This lecture follows a minibinder for sulfite oxidase from Candidatus Kryptonia.

Target sequence: MPFFIVQHRHESNNCPAKNPELGQMLLKHLASAKDYKIEIKSEGVVDGSHRLFLFVESESRENVENFMKPFSQFGEVEILSASLCESVVERGGC
Starting binder: QNSSLSVLQKVNMMAQFLRQSLVRSGLFSPERVDRVVARIEELAAENFEANREEIISILEELAERADPDARETIRQFLAFLRRQ

The two are predicted to dock like this:
């Protein structure tokens, strides 16, 4: 299944975690990933830099784009096709 | 000077999360959801202070027809608006 590394970056003045209602809505949205046919393997926010990283599996890039639409309204979203390190080594190349 | 999100930015963020909850419910067509969300964003951008009560009315009407999951999202949105 295709693998993606997703980054969302926002300015500190746009951080949804500063608002309790927005924070809860954000967590609720992340919990809904399976409704977009996405499996979130890992996620985290880099302390102090307002960057969210998601490591996801999905049948298509379009599903990831749809899932990330709310985040693109409040900052930048970058979606990168990716491979596990084991896969890269096995095929002999990036 | 101020690093806080503006009220308009907060409304727009909440509107986008609401869109997702309404679509997930399956009780509203995607076209209807997009129209309602766009209307909320338009009212807030035009004049949030003057249109706050109309936005509240739209959300209250949606809550009457929403499933429990979407209704919780609407309740959070209403709680925010009512504090403004």
């Amino acid at each position: 299944m295709p693998f993606f590394i997703v980054q969302h970056r926002h300015e500190s003045n746009n951080c949804p975690a500063k608002n309790p209602e927005l924070g809860q809505m954000l967590l609720k949205h992340l919990a809904s990933a399976k409704d977009y046919k996405i499996e979130i393997k890992s996620e985290g926010v880099v302390d102090g830099s307002h960057r969210l990283f998601l490591f996801v599996e999905s049948e298509s890039r379009e599903n990831v784009e749809n899932f990330m639409k709310p985040f693109s309204q409040f900052g930048e979203v970058e979606i990168l096709s990716a491979s596990l390190c084991e896969s890269v080594v096995e095929r002999g190349g990036c | 000077q101020n690093s806080s999100l503006s009220v308009l930015q907060k409304v727009n963020m909440m509107a986008q999360f609401l869109r997702q909850s309404l679509v997930r419910s399956g009780l509203f067509s995607p076209e209807r959801v997009d129209r309602v969300v766009a209307r909320i964003e338009e009212l807030a951008a035009e004049n949030f202070e003057a249109n706050r009560e109309e936005i509240i009315s739209i959300l209250e009407e949606l809550a009457e027809r929403a499933d429990p999951d979407a209704r919780e999202t609407i309740r959070q949105f209403l709680a925010f608006l009512r504090r403004q």

Every structure and outcome below came from a structure prediction model, and none has been checked by experiment.

## Mutant 1: S3F

The mutation S3F, in the loop before the binder's helix 1, was predicted to be neutral, so the working design stayed as it was. S3 had only grazed the target's S12, N13 and K18. The larger F3 made firmer contact with the target's N13, but gained nothing else. An aromatic ring probably finds little to bury against beside a polar asparagine.

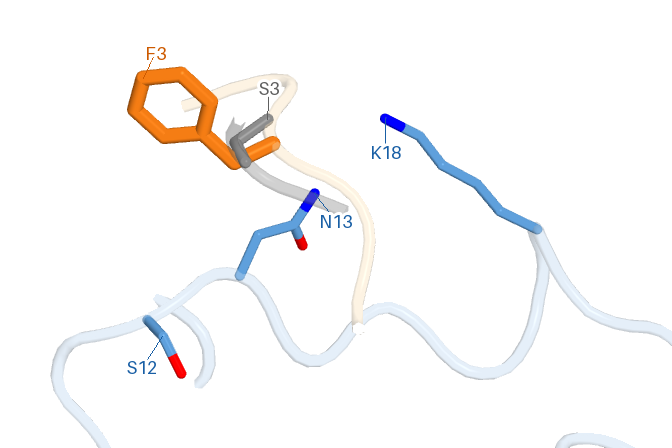
Close-up of S3F, with the old side chain in gray, the new one in orange and target residues S12, N13 and K18 in blue. Dashes in these pictures mark polar contacts in a single prediction; the text follows the consensus of the predictions, so the two can differ.

## Mutant 2: S4T/R24L/A79D

This mutant combined S4T in the N-terminal loop, R24L in helix 1 and A79D in helix 4. Predicted affinity was about the same, and none of the three was kept. R24 had formed a salt bridge with the target's D35 and a hydrogen bond to its S32. L24 gave up both and lay against D35 and Y36 instead. Positions 4 and 79 had only marginal contacts before and after, with the target's N13 and E21 respectively. Since the mutations came together, the contacts don't show whether losing the salt bridge was harmless or was offset elsewhere.

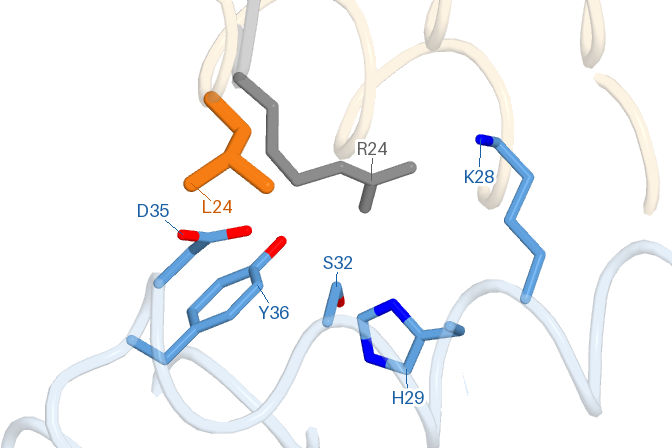
Close-up of R24L from the triple mutant, with target residues K28, H29, S32, D35 and Y36.

## Mutant 3: L5I

L5I, near the start of helix 1, was predicted to be neutral and was not carried forward. In the working design, L5 shared a backbone-to-backbone hydrogen bond with the target's N13, and its side chain rested on N13 and N14. I5 held no steady contact with the target, although the binder's F80, in helix 4, picked up the target's N19. The lost contacts may have mattered little because a greasy side chain gains little from two polar asparagines.

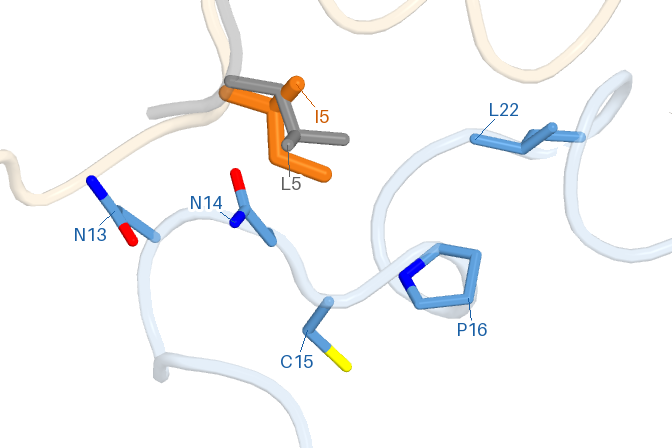
Close-up of L5I, with target residues N13, N14, C15, P16 and L22.

## Mutant 4: F17W/T73D

Two mutations were made here, F17W in the middle of helix 1 and T73D in helix 4. Together they left predicted affinity essentially unchanged, and the working design was retained. F17 sat in a largely hydrophobic patch of the target formed by L22, M25, L26, H29 and P70. W17 kept all of those neighbors and reached F71 and F74 as well. D73 formed a salt bridge with the target's K28, where T73 had made only slight contact. Against these gains, the binder's Q16 lost its contact with P70 and Q20 its contact with H29. Those losses may have cancelled the gains.

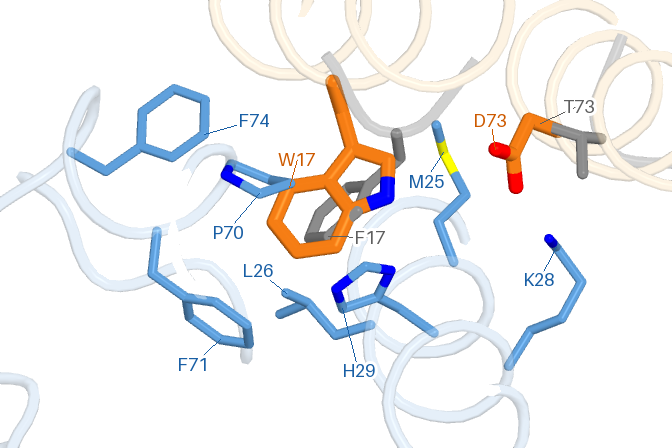
Close-up of F17W and T73D, with target residues M25, L26, K28, H29, P70, F71 and F74.

## Mutant 5: F17N

F17N put a small polar side chain at the same helix 1 position, and predicted affinity was lower. The mutation was dropped. F17 had been buried among the target's L22, M25, L26, H29 and P70, whereas N17 could not be placed with confidence. The likely reason is polarity: asparagine is a poor replacement for an aromatic ring in a mostly hydrophobic patch.

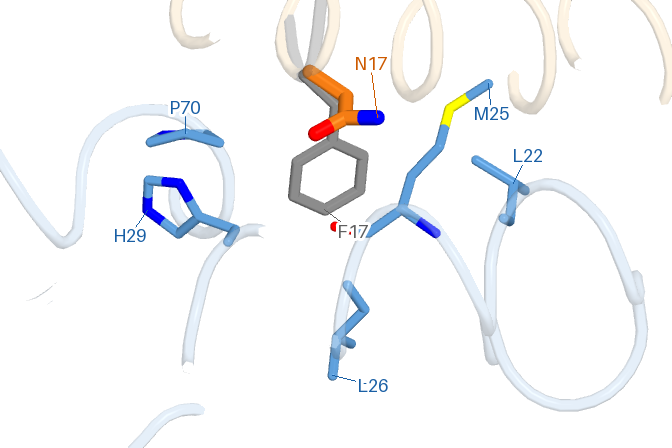
Close-up of F17N, the variant laid onto the earlier design's pose, with target residues L22, M25, L26, H29 and P70.

## Mutant 6: Q20I

Q20I, one helical turn beyond F17 in helix 1, was predicted to be neutral, and Q20 remained in the working design. Q20 had touched the target's H29 and P70 and hydrogen-bonded to its Y36. I20 kept only the contact with P70, as an aliphatic side chain cannot replace that hydrogen bond. Elsewhere, the binder's T73 gained a hydrogen bond to the target's K28, while L5, K10 and Q16 each lost a contact. The contacts alone don't explain why the balance came out even.

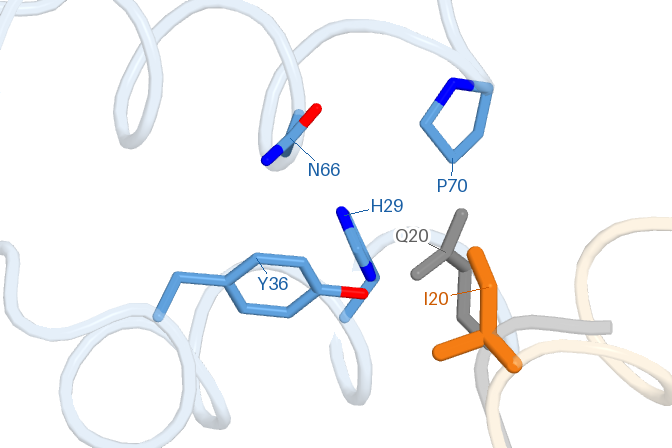
Close-up of Q20I, with target residues H29, Y36, N66 and P70.

## Mutant 7: S3N

S3N returned to the N-terminal loop and made no real difference to predicted affinity. The working design carried on unchanged. S3 had lightly touched the target's S12, N13 and K18, and N3 kept only a faint contact with K18. One small polar side chain had replaced another at the edge of the interface, so little change would be expected.

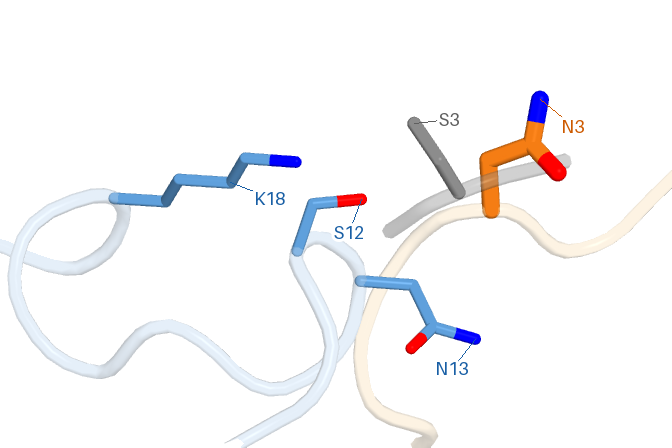
Close-up of S3N, with target residues S12, N13 and K18.

## Mutant 8: F17E

F17E placed a negative charge at the position that F17 had filled with an aromatic ring. It was predicted to be neutral, and F17 was retained. The binder was modelled in a different pose, in which E17 formed a salt bridge with the target's K28 and no longer touched the hydrophobic patch. The opposite charges may have helped support this new arrangement. Because the whole pose moved, the result says little about how glutamate would fare in the original one.

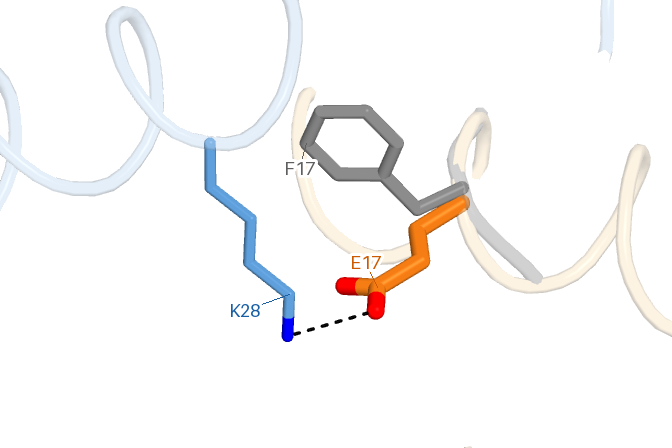
Close-up of F17E, the old binder laid onto the new pose, with target residue K28.

## Mutant 9: Q20E

Q20E changed the neutral amide at position 20 to a carboxylate, and predicted affinity was higher. The mutation was carried forward. Its listed contacts were the same as before: E20 still touched the target's H29 and P70 and hydrogen-bonded to Y36. The only other change was that the binder's L5 lost its contact with N13. The benefit therefore probably came from charge, since a carboxylate can suit a histidine better than a neutral amide does.

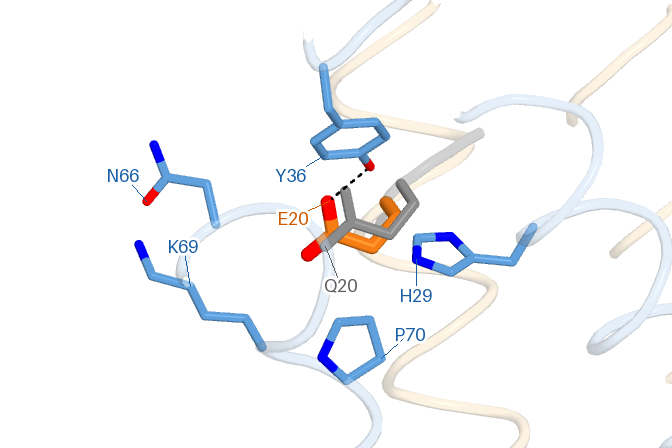
Close-up of Q20E, with target residues H29, Y36, N66, K69 and P70.

## Mutant 10: Q16K/Q76L

Built on Q20E, this mutant added Q16K in helix 1 and Q76L in helix 4. The pair was predicted to be beneficial, and both mutations joined the working design. K16 touched the target's P70 and Q73, just as Q16 had. L76 kept the contact with the target's E21 and added Q24 and M25. A hydrophobic side chain next to M25 is a plausible source of the gain, but the two mutations were not separated here. The binder's R24 also came close to the like-charged K28, while the backbone of D69 gained a hydrogen bond to K28.

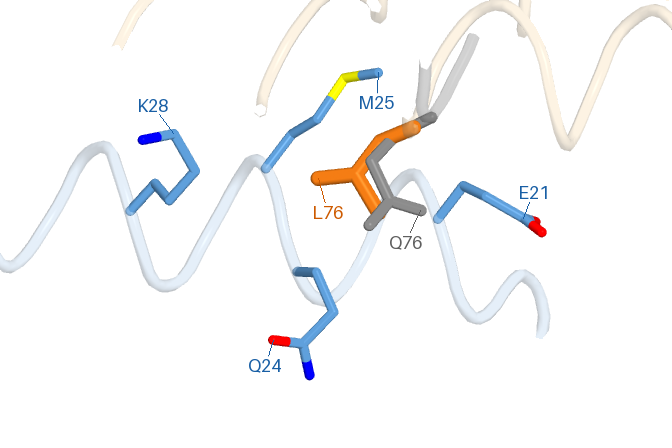
Close-up of Q76L, with target residues E21, Q24, M25 and K28.

## Mutant 11: L5K/E20L/E72D

Three mutations were combined: L5K and E20L in helix 1, and E72D in helix 4. Predicted affinity was much lower, and all three were discarded. K5 lost the contact that L5 had with the target's N14. L20 kept P70 but gave up H29 and the hydrogen bond to Y36. D72 formed a salt bridge with the target's K28, which E72 had only lain against. That salt bridge evidently did not make up for the rest. Losing the polar contacts of E20 may have contributed, but the blame can't be divided among the three.

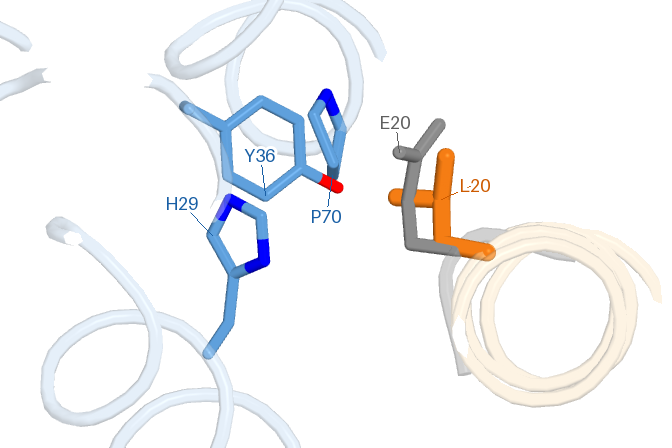
Close-up of E20L from the triple mutant, with target residues H29, Y36 and P70.

## Mutant 12: M14W/E72D

M14W, in helix 1, was paired with E72D in helix 4. The combination was predicted to be strongly deleterious, so M14 and E72 stayed. M14 had packed against the target's E21, L22 and M25, and E72 against its K28. Neither W14 nor D72 could be placed with confidence. Tryptophan is much bulkier than methionine and may not have fitted, although the effect of E72D was not isolated.

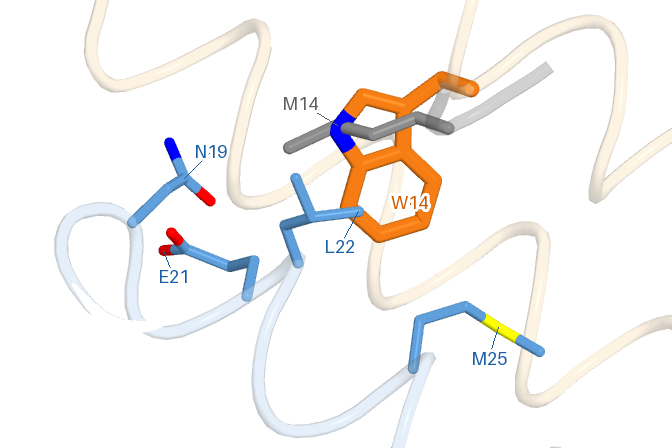
Close-up of M14W, with target residues N19, E21, L22 and M25.

## Mutant 13: N12I/E20D

Both mutations, N12I and E20D, lay in helix 1. Predicted affinity was lower, and the working design kept N12 and E20. I12 gained a contact with the target's F74, where N12 had only brushed Q73. D20 preserved the hydrogen bond to Y36 but lost H29 and P70. Aspartate carries the same charge as glutamate on a shorter side chain, so reduced reach may explain part of the loss. The role of N12I remained unresolved.

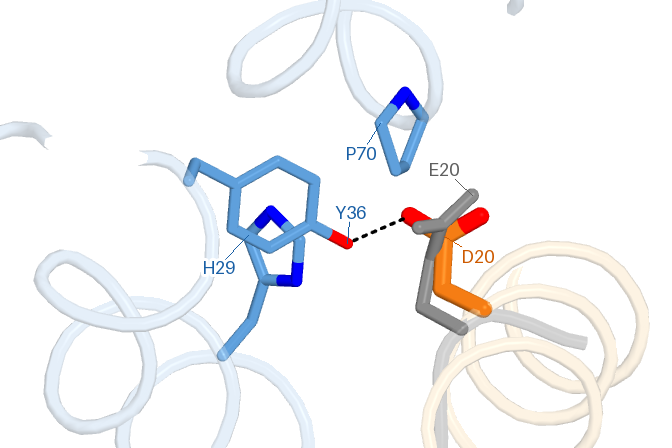
Close-up of E20D, with target residues H29, Y36 and P70.

## Mutant 14: K16A

K16A shortened the side chain at position 16 of helix 1, and predicted affinity was higher. Alanine entered the working design. A16 still touched the same target residues as K16, P70 and Q73, and the binder's R24 gained a contact with Y36. Neither P70 nor Q73 offers a negative charge to pair with lysine, so the small, uncharged side chain probably suited this spot better.

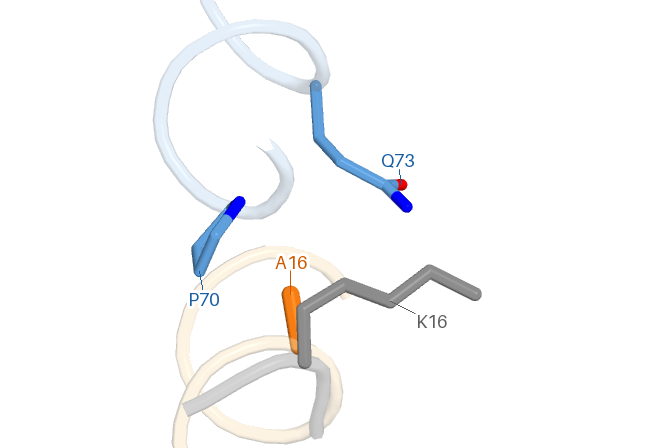
Close-up of K16A, with target residues P70 and Q73.

## Mutant 15: K10R/M14A/T73M

This mutant joined K10R and M14A in helix 1 with T73M in helix 4. Predicted affinity was higher, and all three mutations were carried forward. K10 had barely met the target's N19. The side chain of R10 hydrogen-bonded to the backbone of N13 and C15 and to N19, and it also packed against L22 and K18, despite sharing K18's positive charge. A14 kept only M25 of M14's former contacts, while M73 held M25 and added K28 and H29. The new hydrogen bonds of R10 may account for much of the gain, but none of the three mutations was tested alone.

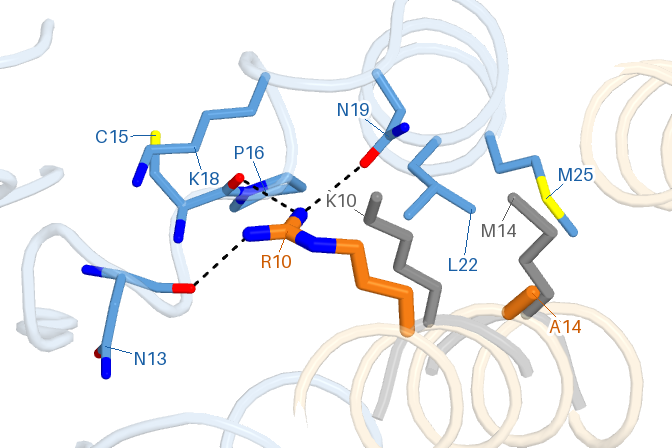
Close-up of K10R and M14A, with target residues N13, C15, P16, K18, N19, L22 and M25.

## Mutant 16: Q9S

Q9S, near the start of helix 1, was predicted to be neutral and was not adopted. Q9 had only skimmed the target's N14. S9 formed a hydrogen bond to it, and the binder's M13 also came into contact with N14. One polar side chain had replaced another, and these small gains were apparently not enough to shift the prediction.

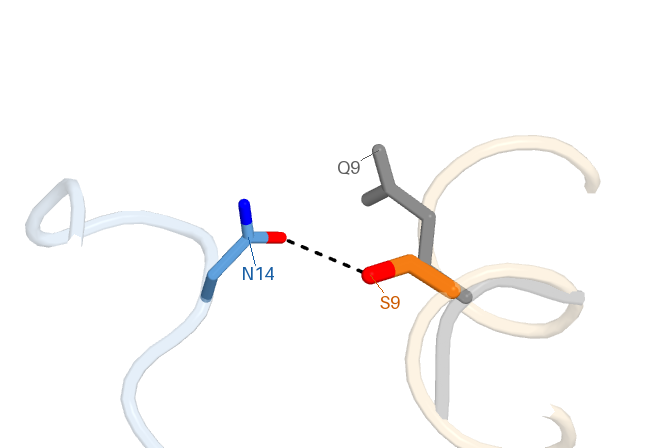
Close-up of Q9S, with target residue N14.

## Mutant 17: M13K

M13K put a positive charge in helix 1 where M13 had packed against the target's P16 and F74. It was predicted to be strongly deleterious, and M13 was kept. K13 still touched F74, along with N14 and Q73, but it lost P16. The hydrogen bonds from R10 to N13, C15 and N19 disappeared too. A charged side chain is probably costly beside a proline and a phenylalanine. This was a single mutation, so the predicted drop can be traced to position 13.

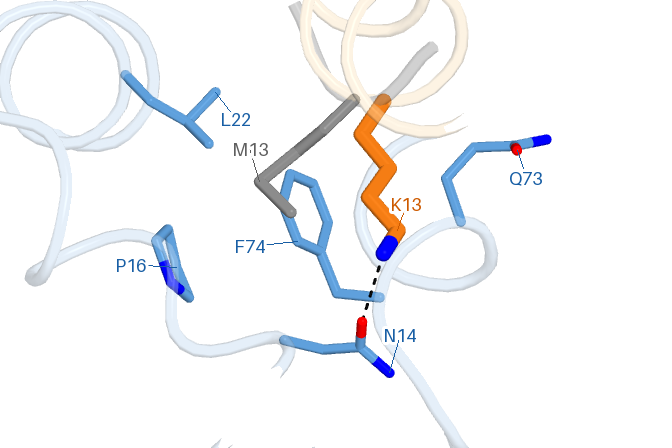
Close-up of M13K, with target residues N14, P16, L22, Q73 and F74.

## Mutant 18: A16R/L18W/D69E

A16R and L18W in helix 1 were combined with D69E in helix 4. Predicted affinity fell sharply, and the working design was left alone. The binder was modelled in a different pose. R16 lost the contacts of A16 with P70 and Q73, W18 hydrogen-bonded to Q73, and E69 gave up the salt bridge of D69 with the target's K28 for a faint contact with K69. The larger side chains at positions 16 and 18 may have been hard to fit, but no single mutation can be held responsible.

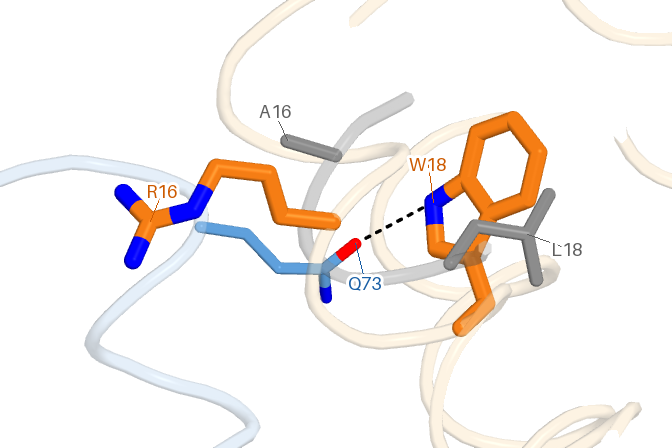
Close-up of A16R and L18W, the old binder laid onto the new pose, with target residue Q73.

## Mutant 19: N47D

N47D lay in a loop away from the interface and was predicted to be neutral, so N47 was retained. Neither N47 nor D47 had a steady contact with the target. With no partner nearby, the added charge had little opportunity to act.

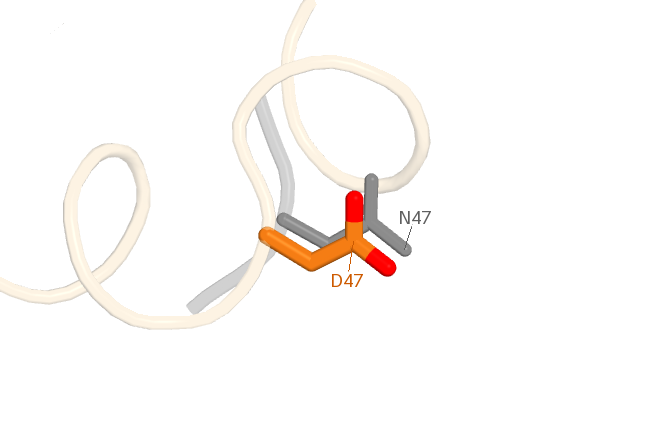
Close-up of N47D, where no target residue is close enough to be drawn.

## The final design and its lessons

The best design was the one reached with K10R/M14A/T73M. Relative to the start it carried K10R, M14A, Q16A, Q20E, T73M and Q76L, and its predicted affinity was far higher.

Final binder: QNSSLSVLQRVNMAAAFLRESLVRSGLFSPERVDRVVARIEELAAENFEANREEIISILEELAERADPDAREMIRLFLAFLRRQ

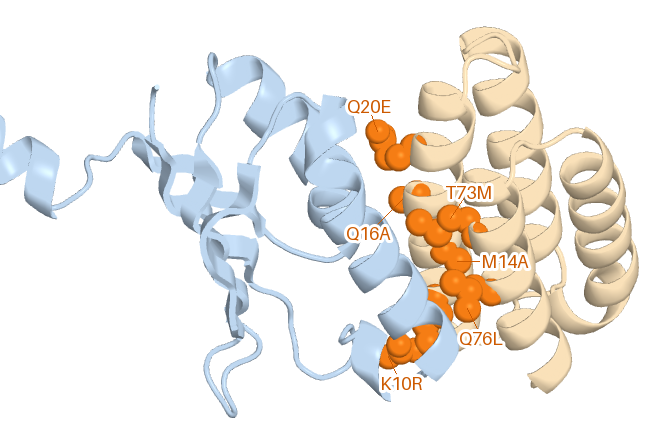
The whole final complex, with the target in pale blue, the binder in pale orange and the side chains that differ from the start as orange spheres.

The predictions favored a binder that lays helix 1 and helix 4 across the target's hydrophobic patch and meets the polar rim with well-matched partners. At the center, F17 touched the target's M25, L26, H29, P70, F71 and F74. An aromatic side chain is the safest choice there: asparagine was predicted to be worse, tryptophan was neutral alongside T73D, and glutamate was neutral only in a different pose. Position 13 favored an uncharged, hydrophobic side chain against P16 and F74, as lysine was strongly deleterious in the model.

Position 20 favored glutamate, which combines a negative charge with enough length to reach H29, P70 and Y36. Glutamine and isoleucine were predicted to be weaker, and the mutants carrying leucine or aspartate also did worse, though each included other mutations. Position 16 favored a small side chain, with alanine predicted to be better than lysine. Arginine appeared there only in a failed combination.

Other lessons are less certain because the mutations came in groups. Arginine at position 10, alanine at 14, methionine at 73 and leucine at 76 all arrived in beneficial combinations. They suggest hydrogen bonding near N13, C15 and N19, little bulk at position 14, and hydrophobic contacts around M25. Tryptophan at position 14 and E72D are best treated with caution, since both appeared only in mutants with much lower predicted affinity.

In helix 4, D69 paired with the target's K28 and R83 with its E21, so keeping these opposite charges is sensible, though neither was tested alone. R24 likewise paired with D35, yet the mutant that lost this salt bridge was predicted to be neutral. Changes at positions 3, 9 and 47 also made little difference, so the predictions favor spending design effort on the central contacts first.